Interviewer: The target is segregation and condensation protein B from Caldanaerobius.

Target sequence: MTDDELKGIIEGILFISGSKISKKDLIDFFSLDEKRLNLLIDQINEEAKVKKRGIMISKLNDGYQMCTNPEFHKYISEFYRMEKELELSQAALEVLAIIAYNQPITRQQIEEIRGVRSDKAIATLLDKDLIMEVDRLDTIGHPILYGTTEEFLRCFNLQSIDDLKKLE

Starting minibinder: SVLERVFERFGFEDEKAREYLRSQGEEAQEIAEAAIARLEAKLEDADEDERERLRELIGRYRRAAPALAYLMIMWNYRSYRR

The two are predicted to dock like this:
């Protein structure tokens, strides 16, 4: 097996794993010693550096893991920061507006107003701390009543919910 | 309009930014119109009690529609800036 083939297989193993793979497992599988394994990893990284490849291998005390090229971390991090900020879908913003204006309100009431299921949108808004449980109805099933949070006010540059009513 | 109130408050001077944000306000209006149309379509087959309920839901949506426009504009403004 050539060094190029071995390097390709190692990259494939690390890619599929998506997490750390131990030195021991690679040594045992390829029947390599640790020095030769480290040399192959160094060669993969040097070739990636010279060719400006986006993917490299992070060397850990007891193993290896696929990582991004540190030279590009600023751009890659910025892209994912922007993507996270765009995670609110139009559906989630619609639900958020309905909650903001009609709170305290249940999922069923939101769905009646929208005419569409809203469970995914509500889950996203809870995860981002833009809405919260403010009470539960004292009826069968004790359905959750939702309302907006202080984080909602901060994110949308509002002093209070009444600022939205001034838009009319 | 909601859009003009936002432009005045935050001083958006870049014409590309204003055009982008205007498209978000137009999309918010389209979303609201579609939702109201779905509720209005149900009125034709509704009895009197259901009609009264549907009119209440339509009213609640109409009152929330400016907030939808504001939230879409402000959320996407954050993304536009970075």
């Amino acid at each position: 097996m050539t060094d190029d083939e071995l390097k390709g297989i190692i990259e494939g193993i690390l890619f599929i794993s998506g997490s750390k793979i131990s030195k021991k497992d690679l040594i045992d599988f390829f029947s390599l010693d640790e020095k030769r394994l480290n040399l192959l990893i160094d060669q993969i990284n040097e070739e990636a550096k010279v060719k400006k490849r986006g993917i490299m291998i992070s060397k850990l005390n007891d193993g290896y893991q696929m990582c991004t090229n540190p030279e590009f971390h600023k751009y890659i991090s910025e892209f994912y920061r922007m993507e996270k900020e765009l995670e609110l879908s139009q559906a989630a913003l619609e639900v958020l507006a309905i909650i903001a204006y009609n709170q305290p309100i249940t999922r069923q009431q939101i769905e009646e107003i929208r005419g569409v299921r809203s469970d995914k949108a509500i889950a996203t808004l809870l995860d981002k701390d833009l809405i919260m449980e403010v009470d539960r109805l004292d009826t069968i099933g004790h359905p959750i009543l939702y309302g907006t949070t202080e984080e909602f006010l901060r994110c949308f540059n509002l002093q209070s919910i009444d600022d939205l009513k001034k838009l009319e | 309009s909601v859009l003009e109130r936002v432009f005045e408050r935050f001083g958006f001077e870049d014409e590309k930014a204003r055009e982008y944000l205007r498209s978000q306000g137009e999309e918010a209006q389209e979303i609201a119109e579609a939702a109201i149309a779905r509720l209005e379509a149900k009125l034709e087959d509704a009895d009197e009690d259901e009609r009264e309920r549907l009119r209440e839901l339509i009213g609640r949506y109409r009152r929330a529609a400016p907030a939808l426009a504001y939230l879409m504009i402000m959320w996407n403004y954050r993304s536009y800036r970075r």

Designer: Every structure and every effect on binding here is a computed judgment of a predicted interface, not a measurement.

Interviewer: How does the binder fare with E27K, L57S and R60K?

Designer: It ranks better and becomes the reference. In helix 3, L57 packs against target E112 and I113, whereas the small, polar S57 hydrogen-bonds to the backbone of E112. K60 stays on target I113 but gives up the arginine's hydrogen bond to N102. In helix 2, K27 loses the bond to target Q90. The new backbone bond may help, but the mutations share the credit.

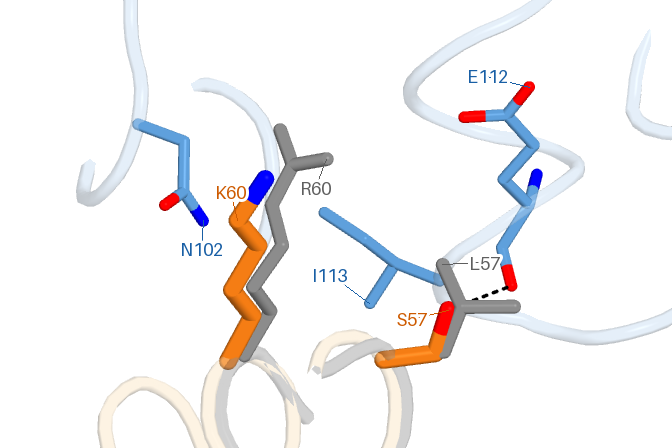
R60K and L57S near target N102, E112 and I113, with the old binder overlaid on the new pose, old side chains gray, new ones orange and target residues blue. Here and below, any dashes link polar atoms that lie close in one sampled model; some don't hold up in repeat predictions, and the text doesn't count them.

Interviewer: What about A17N, S57P, L68E and Y70N?

Designer: That mutant ranks far worse, with no reliable placement on the target. In the reference, L68 lies against target L93, E94 and A97, while Y70 bonds to the backbone of F156 and packs among L158, L164 and L167. Glutamate and asparagine probably suit these largely nonpolar surroundings poorly, and proline may distort helix 3.

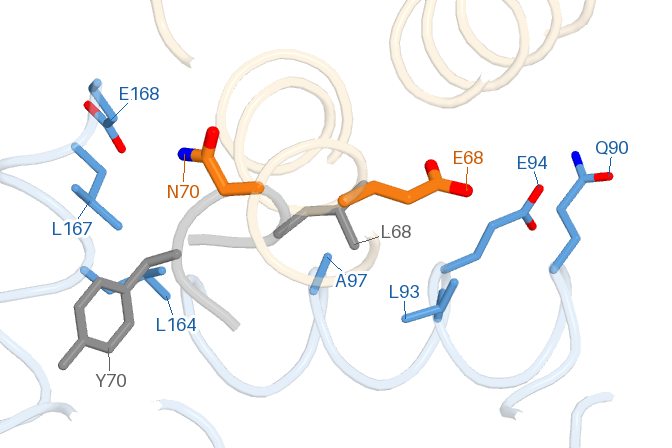
L68E and Y70N with target L93, E94, A97, L164 and L167.

Interviewer: And R5F, P66R, L71R and R81H?

Designer: Far worse, and the model cannot settle on a pose. The binder's L71 normally nestles among target L96, A97, F152 and F156. Burying arginine's charge there is the likeliest problem, since P66 and R81 only graze the target, though R5 also has a backbone bond to lose.

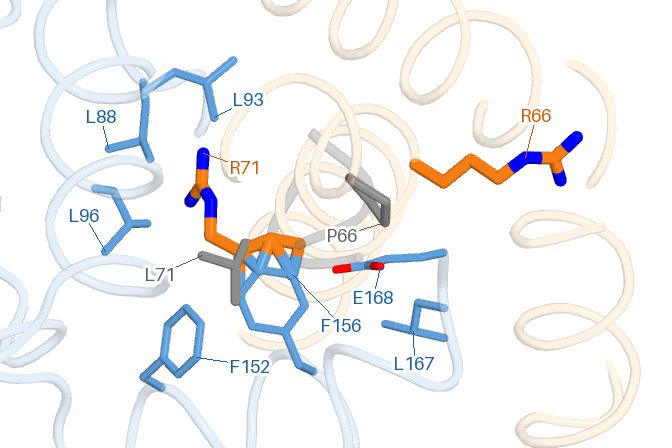
L71R and P66R with target L96, F152, F156, L167 and E168.

Interviewer: Suppose the mutations are Y70N, L71V and Y80E.

Designer: Again the ranking is far worse and the binding mode uncertain. The binder's Y80 has no steady contact, so suspicion falls on the other positions. Asparagine removes the ring at 70, and valine, though hydrophobic, may be too short to reach target F152 and F156.

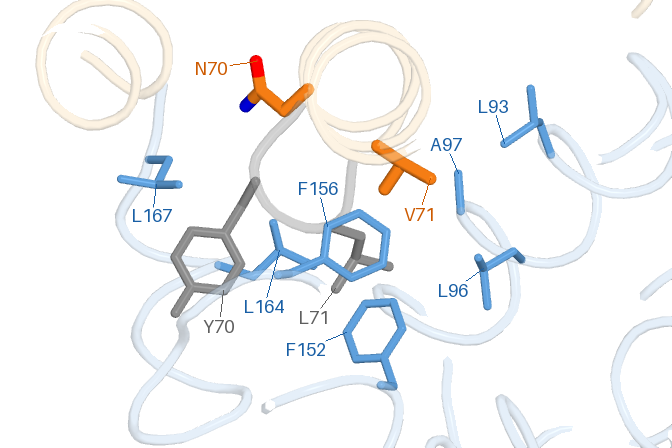
L71V and Y70N with target L96, A97, F152, F156, L164 and L167.

Interviewer: What do A17V, K60N, R78L and R81Q do?

Designer: They leave the ranking about level, so the reference stays. N60 still rests on target I113. L78 loosens the contact with target C155, while Q81 hydrogen-bonds to target S58 and packs on C67. V17 stays clear of the interface. These changes are either minor or cancel out.

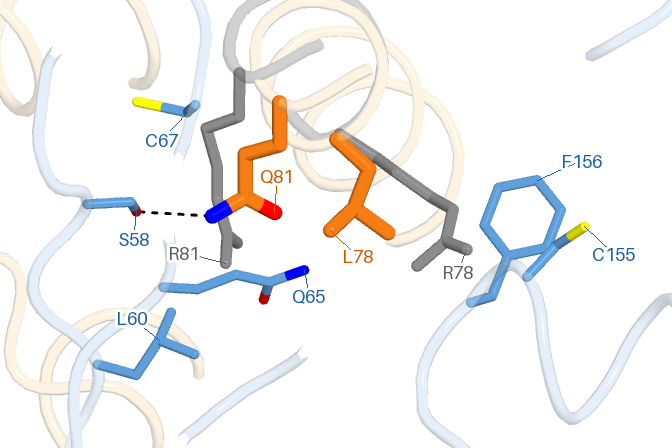
R81Q and R78L near target S58, C67, C155 and F156, with the old binder overlaid on the new pose.

Interviewer: Take R5I, R9Y, R63Y and M74K.

Designer: This one ranks far worse. The helix 1 arginines, R5 and R9, bond to the backbone of target K166 and N157; their replacements merely pack on L167. Y63 adds a hydrogen bond to target E168. K74 brings a charge against target F156, which the binder's Y70 stops packing on. That charge and the lost bonds may both contribute.

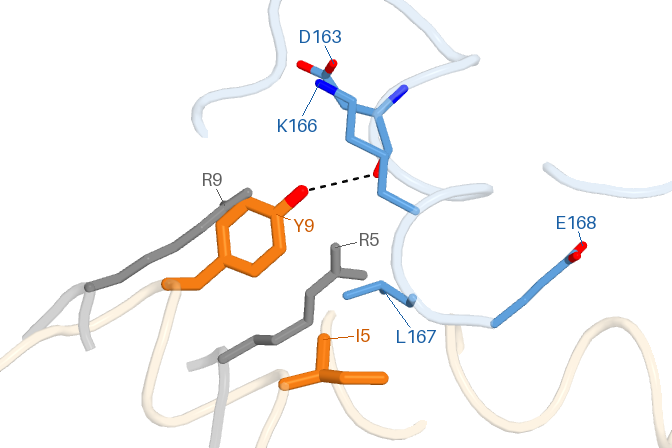
R9Y and R5I near target D163, K166, L167 and E168, with the old binder overlaid on the new pose.

Interviewer: How about R5L, I31V, S57A and Y61R?

Designer: It ranks worse. The binder's Y61 hydrogen-bonds to target E94 while packing on I98 and I113. R61 forms a salt bridge with E94 and bonds to the backbone of R114, but leaves I98 and sits near R114's like charge. The binder also loses its backbone bonds from positions 5, 9 and 57. The salt bridge seems not to cover these losses.

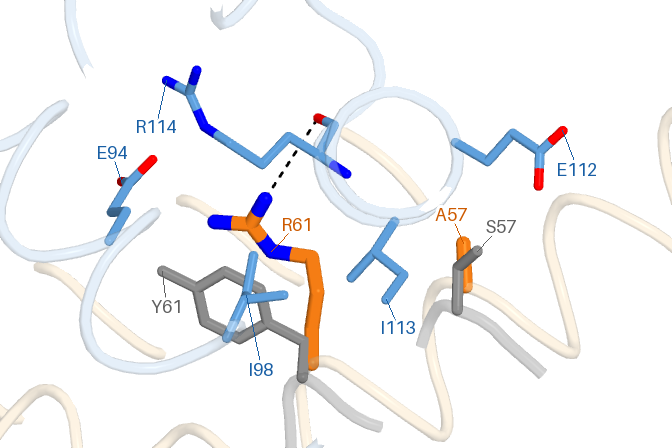
Y61R and S57A with target E94, I98, E112, I113 and R114.

Interviewer: And E8D, R38H, Y61W and R78V?

Designer: The result ranks far worse. The pose shifts, and although W61 keeps the tyrosine's packing partners, it bonds to the backbone of target I113 instead of to E94. H38 has no steady contact, V78 leaves target C155, and the binder's A64 comes off target Y101. The larger ring may displace the helix, but it is not tested alone.

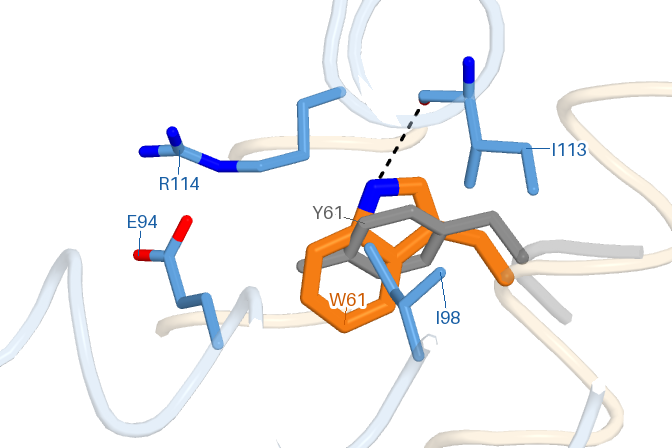
Y61W with target E94, I98, I113 and R114.

Interviewer: What happens with R5K, F10W and R82W?

Designer: The ranking hardly moves. K5 loses the bond to target K166 but stays against L167. W10 reaches target N157, and W82, at the binder's tip, only brushes target Y80. The added bulk brings no net predicted gain.

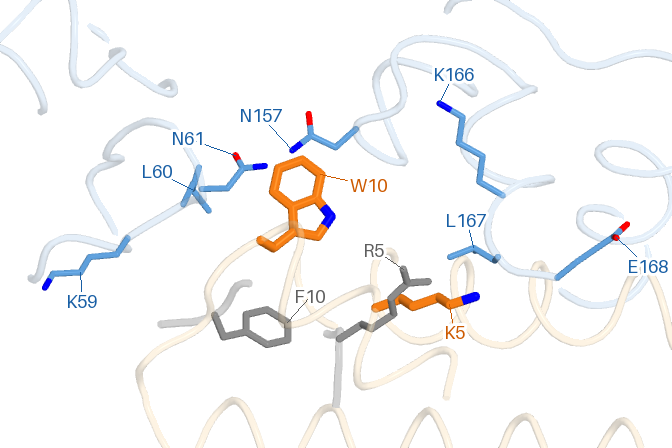
R5K and F10W with target N157, K166, L167 and E168.

Interviewer: Now R5I, G11R and R81M?

Designer: Essentially a tie with the reference. M81 packs on target C67, and R11, in a loop, skims target K59 and N61. The backbone bonds from binder positions 5 and 9 both disappear, which suggests that their loss alone does not explain the earlier drop with R5I and R9Y.

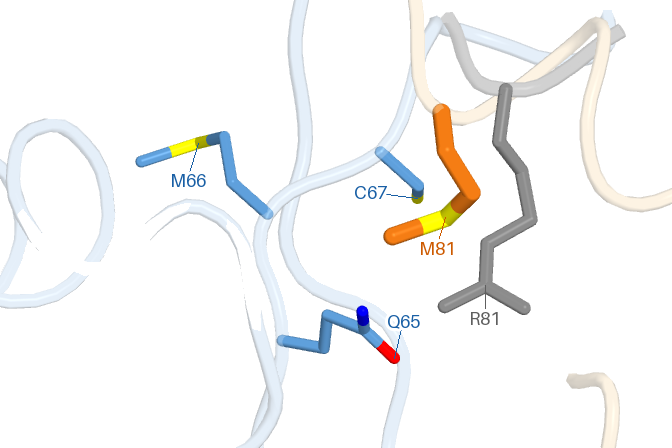
R81M near target Q65, M66 and C67, with the old binder overlaid on the new pose.

Interviewer: Consider R5Q, D45A, R63E and A67V.

Designer: This mutant ranks better and takes over as the reference. In helix 3, A67 packs only on target L164, whereas V67 also reaches A97 and Y101, plausibly filling spare hydrophobic space. E63 stays against target Y101, though A64 leaves it. Q5 keeps only its packing on target L167, and A45 is off the interface. Valine is the most suggestive change, without being isolated.

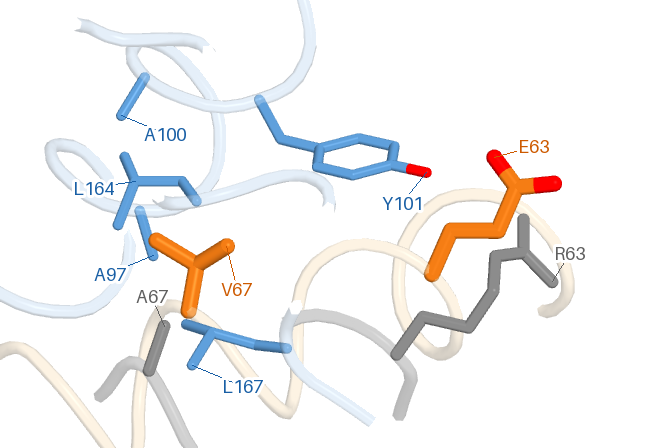
A67V and R63E with target A97, A100, Y101, L164 and L167.

Interviewer: What of Y70F, L71W and R82Q?

Designer: They rank far worse, leaving no trustworthy pose. Phenylalanine lacks the hydroxyl with which Y70 can bond to the backbone of target F156, and tryptophan may overfill the space L71 occupies. The binder's R82 makes only glancing contact, so it is a less likely cause.

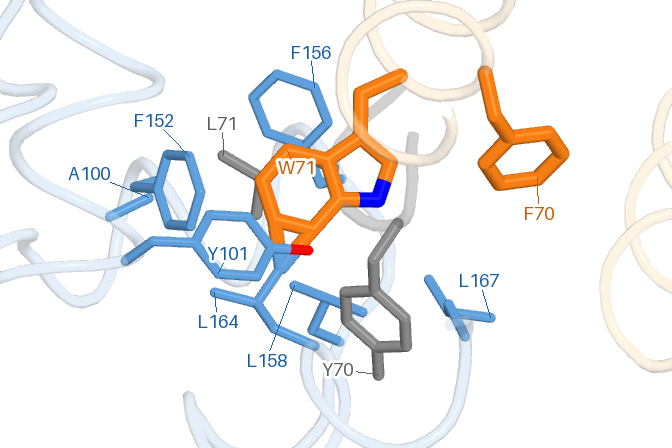
L71W and Y70F with target F152, F156, L158, L164 and L167.

Interviewer: And K42M, M72N and R82Q?

Designer: No real change in rank, so none is kept. M42, in helix 2, swaps a hydrogen bond to the backbone of target G115 for packing. N72 touches target L93 more lightly than methionine does, and Q82 has no lasting contact. These positions appear fairly tolerant.

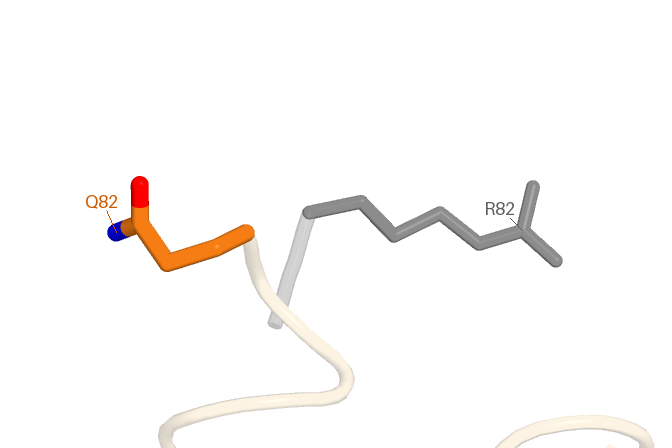
R82Q with the old binder overlaid on the new pose and no target residue near enough to draw.

Interviewer: How do E13G, S57Y, V67F and R82Q compare?

Designer: They rank worse. F67 keeps valine's partners and adds target A100 and K165, while Y57 bonds to and packs on target E112. But the binder's P66 leaves target L167, and K42 loses its bond to G115. Perhaps the bulky rings crowd the fit; the contacts alone do not settle it.

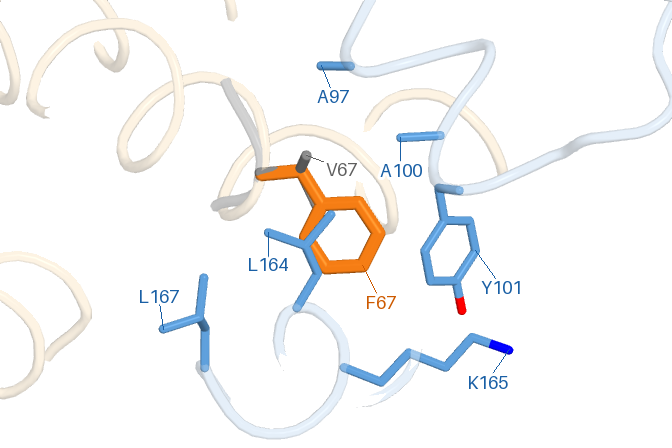
V67F with target A97, A100, Y101, L164 and K165.

Interviewer: What about F12I, M72N, S79L and R82Q?

Designer: It ranks better, and all of these carry into the new reference. Near the end of helix 3, S79 scarcely meets the target, but L79 packs along the target loop at E85, L86 and E87. The binder's W75 gains a bond to the backbone of L86, and N72 packs on target L93. M72N and R82Q already appeared in a neutral mutant and I12 has no steady contact, so leucine is the likeliest contributor, though an indirect effect of I12 is possible.

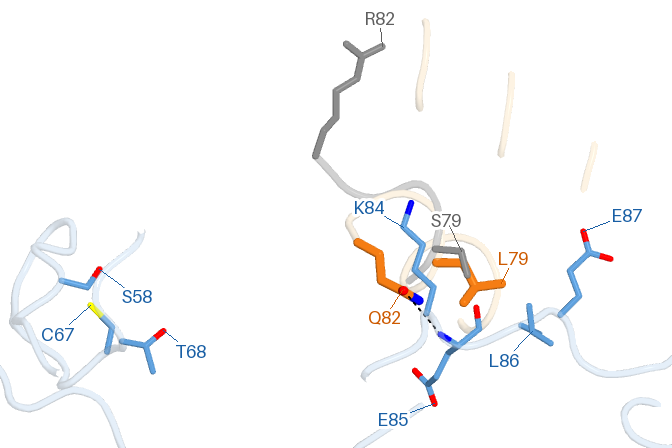
S79L and R82Q with target K84, E85, L86 and E87.

Interviewer: And R9L, I31V, V67A and Q82R?

Designer: That ranks far worse. L9 loses arginine's bond to the backbone of target N157 and its salt bridge with D163. A67 retreats from target A97 and Y101, consistent with valine fitting better. V31 keeps its contacts and R82 gains target L86, but the salt bridges from binder R38 to target E94 and from R78 to E85 vanish. The cost probably has several sources.

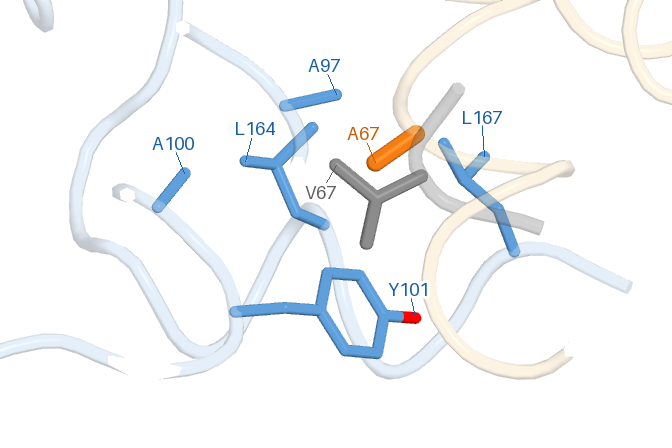
V67A with target A97, A100, Y101, L164 and L167.

Interviewer: Which design comes out best overall?

Designer: The one combining R5Q, F12I, E27K, D45A, L57S, R60K, R63E, A67V, M72N, S79L and R82Q. It ranks far better than the start, and its interface is confidently predicted.

Best design: SVLEQVFERFGIEDEKAREYLRSQGEKAQEIAEAAIARLEAKLEAADEDERERLRESIGKYREAAPVLAYLNIMWNYRLYRQ

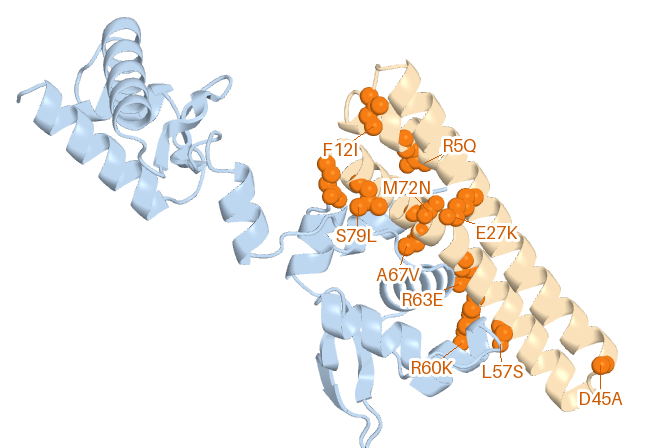
The whole final complex, with the target pale blue, the binder pale orange and side chains that differ from the start as orange spheres.

Interviewer: So what does this target want from a binder?

Designer: The predictions favor a helix 3 with closely fitted hydrophobic side chains: leucine at 68 against target L93 and A97, leucine at 71 against L96, F152 and F156, and valine at 67 between A97, Y101 and L164. Tyrosines at 61 and 70 combine packing with hydrogen bonds to target E94 and the F156 backbone. W75 and L79 extend the interface along the target's loop from E85 to L88.

Around that core, the favored design has a small polar residue at 57 for the target's E112 backbone, and arginines at 9, 38 and 78 facing target D163, E94 and E85. Binder positions 5, 81 and 82 look forgiving. The predictions argue against charge at 68 or 71, resizing L71, replacing either tyrosine, proline at 57, and going smaller or much larger than valine at 67. Each of these lessons is inferred from mutations made in groups.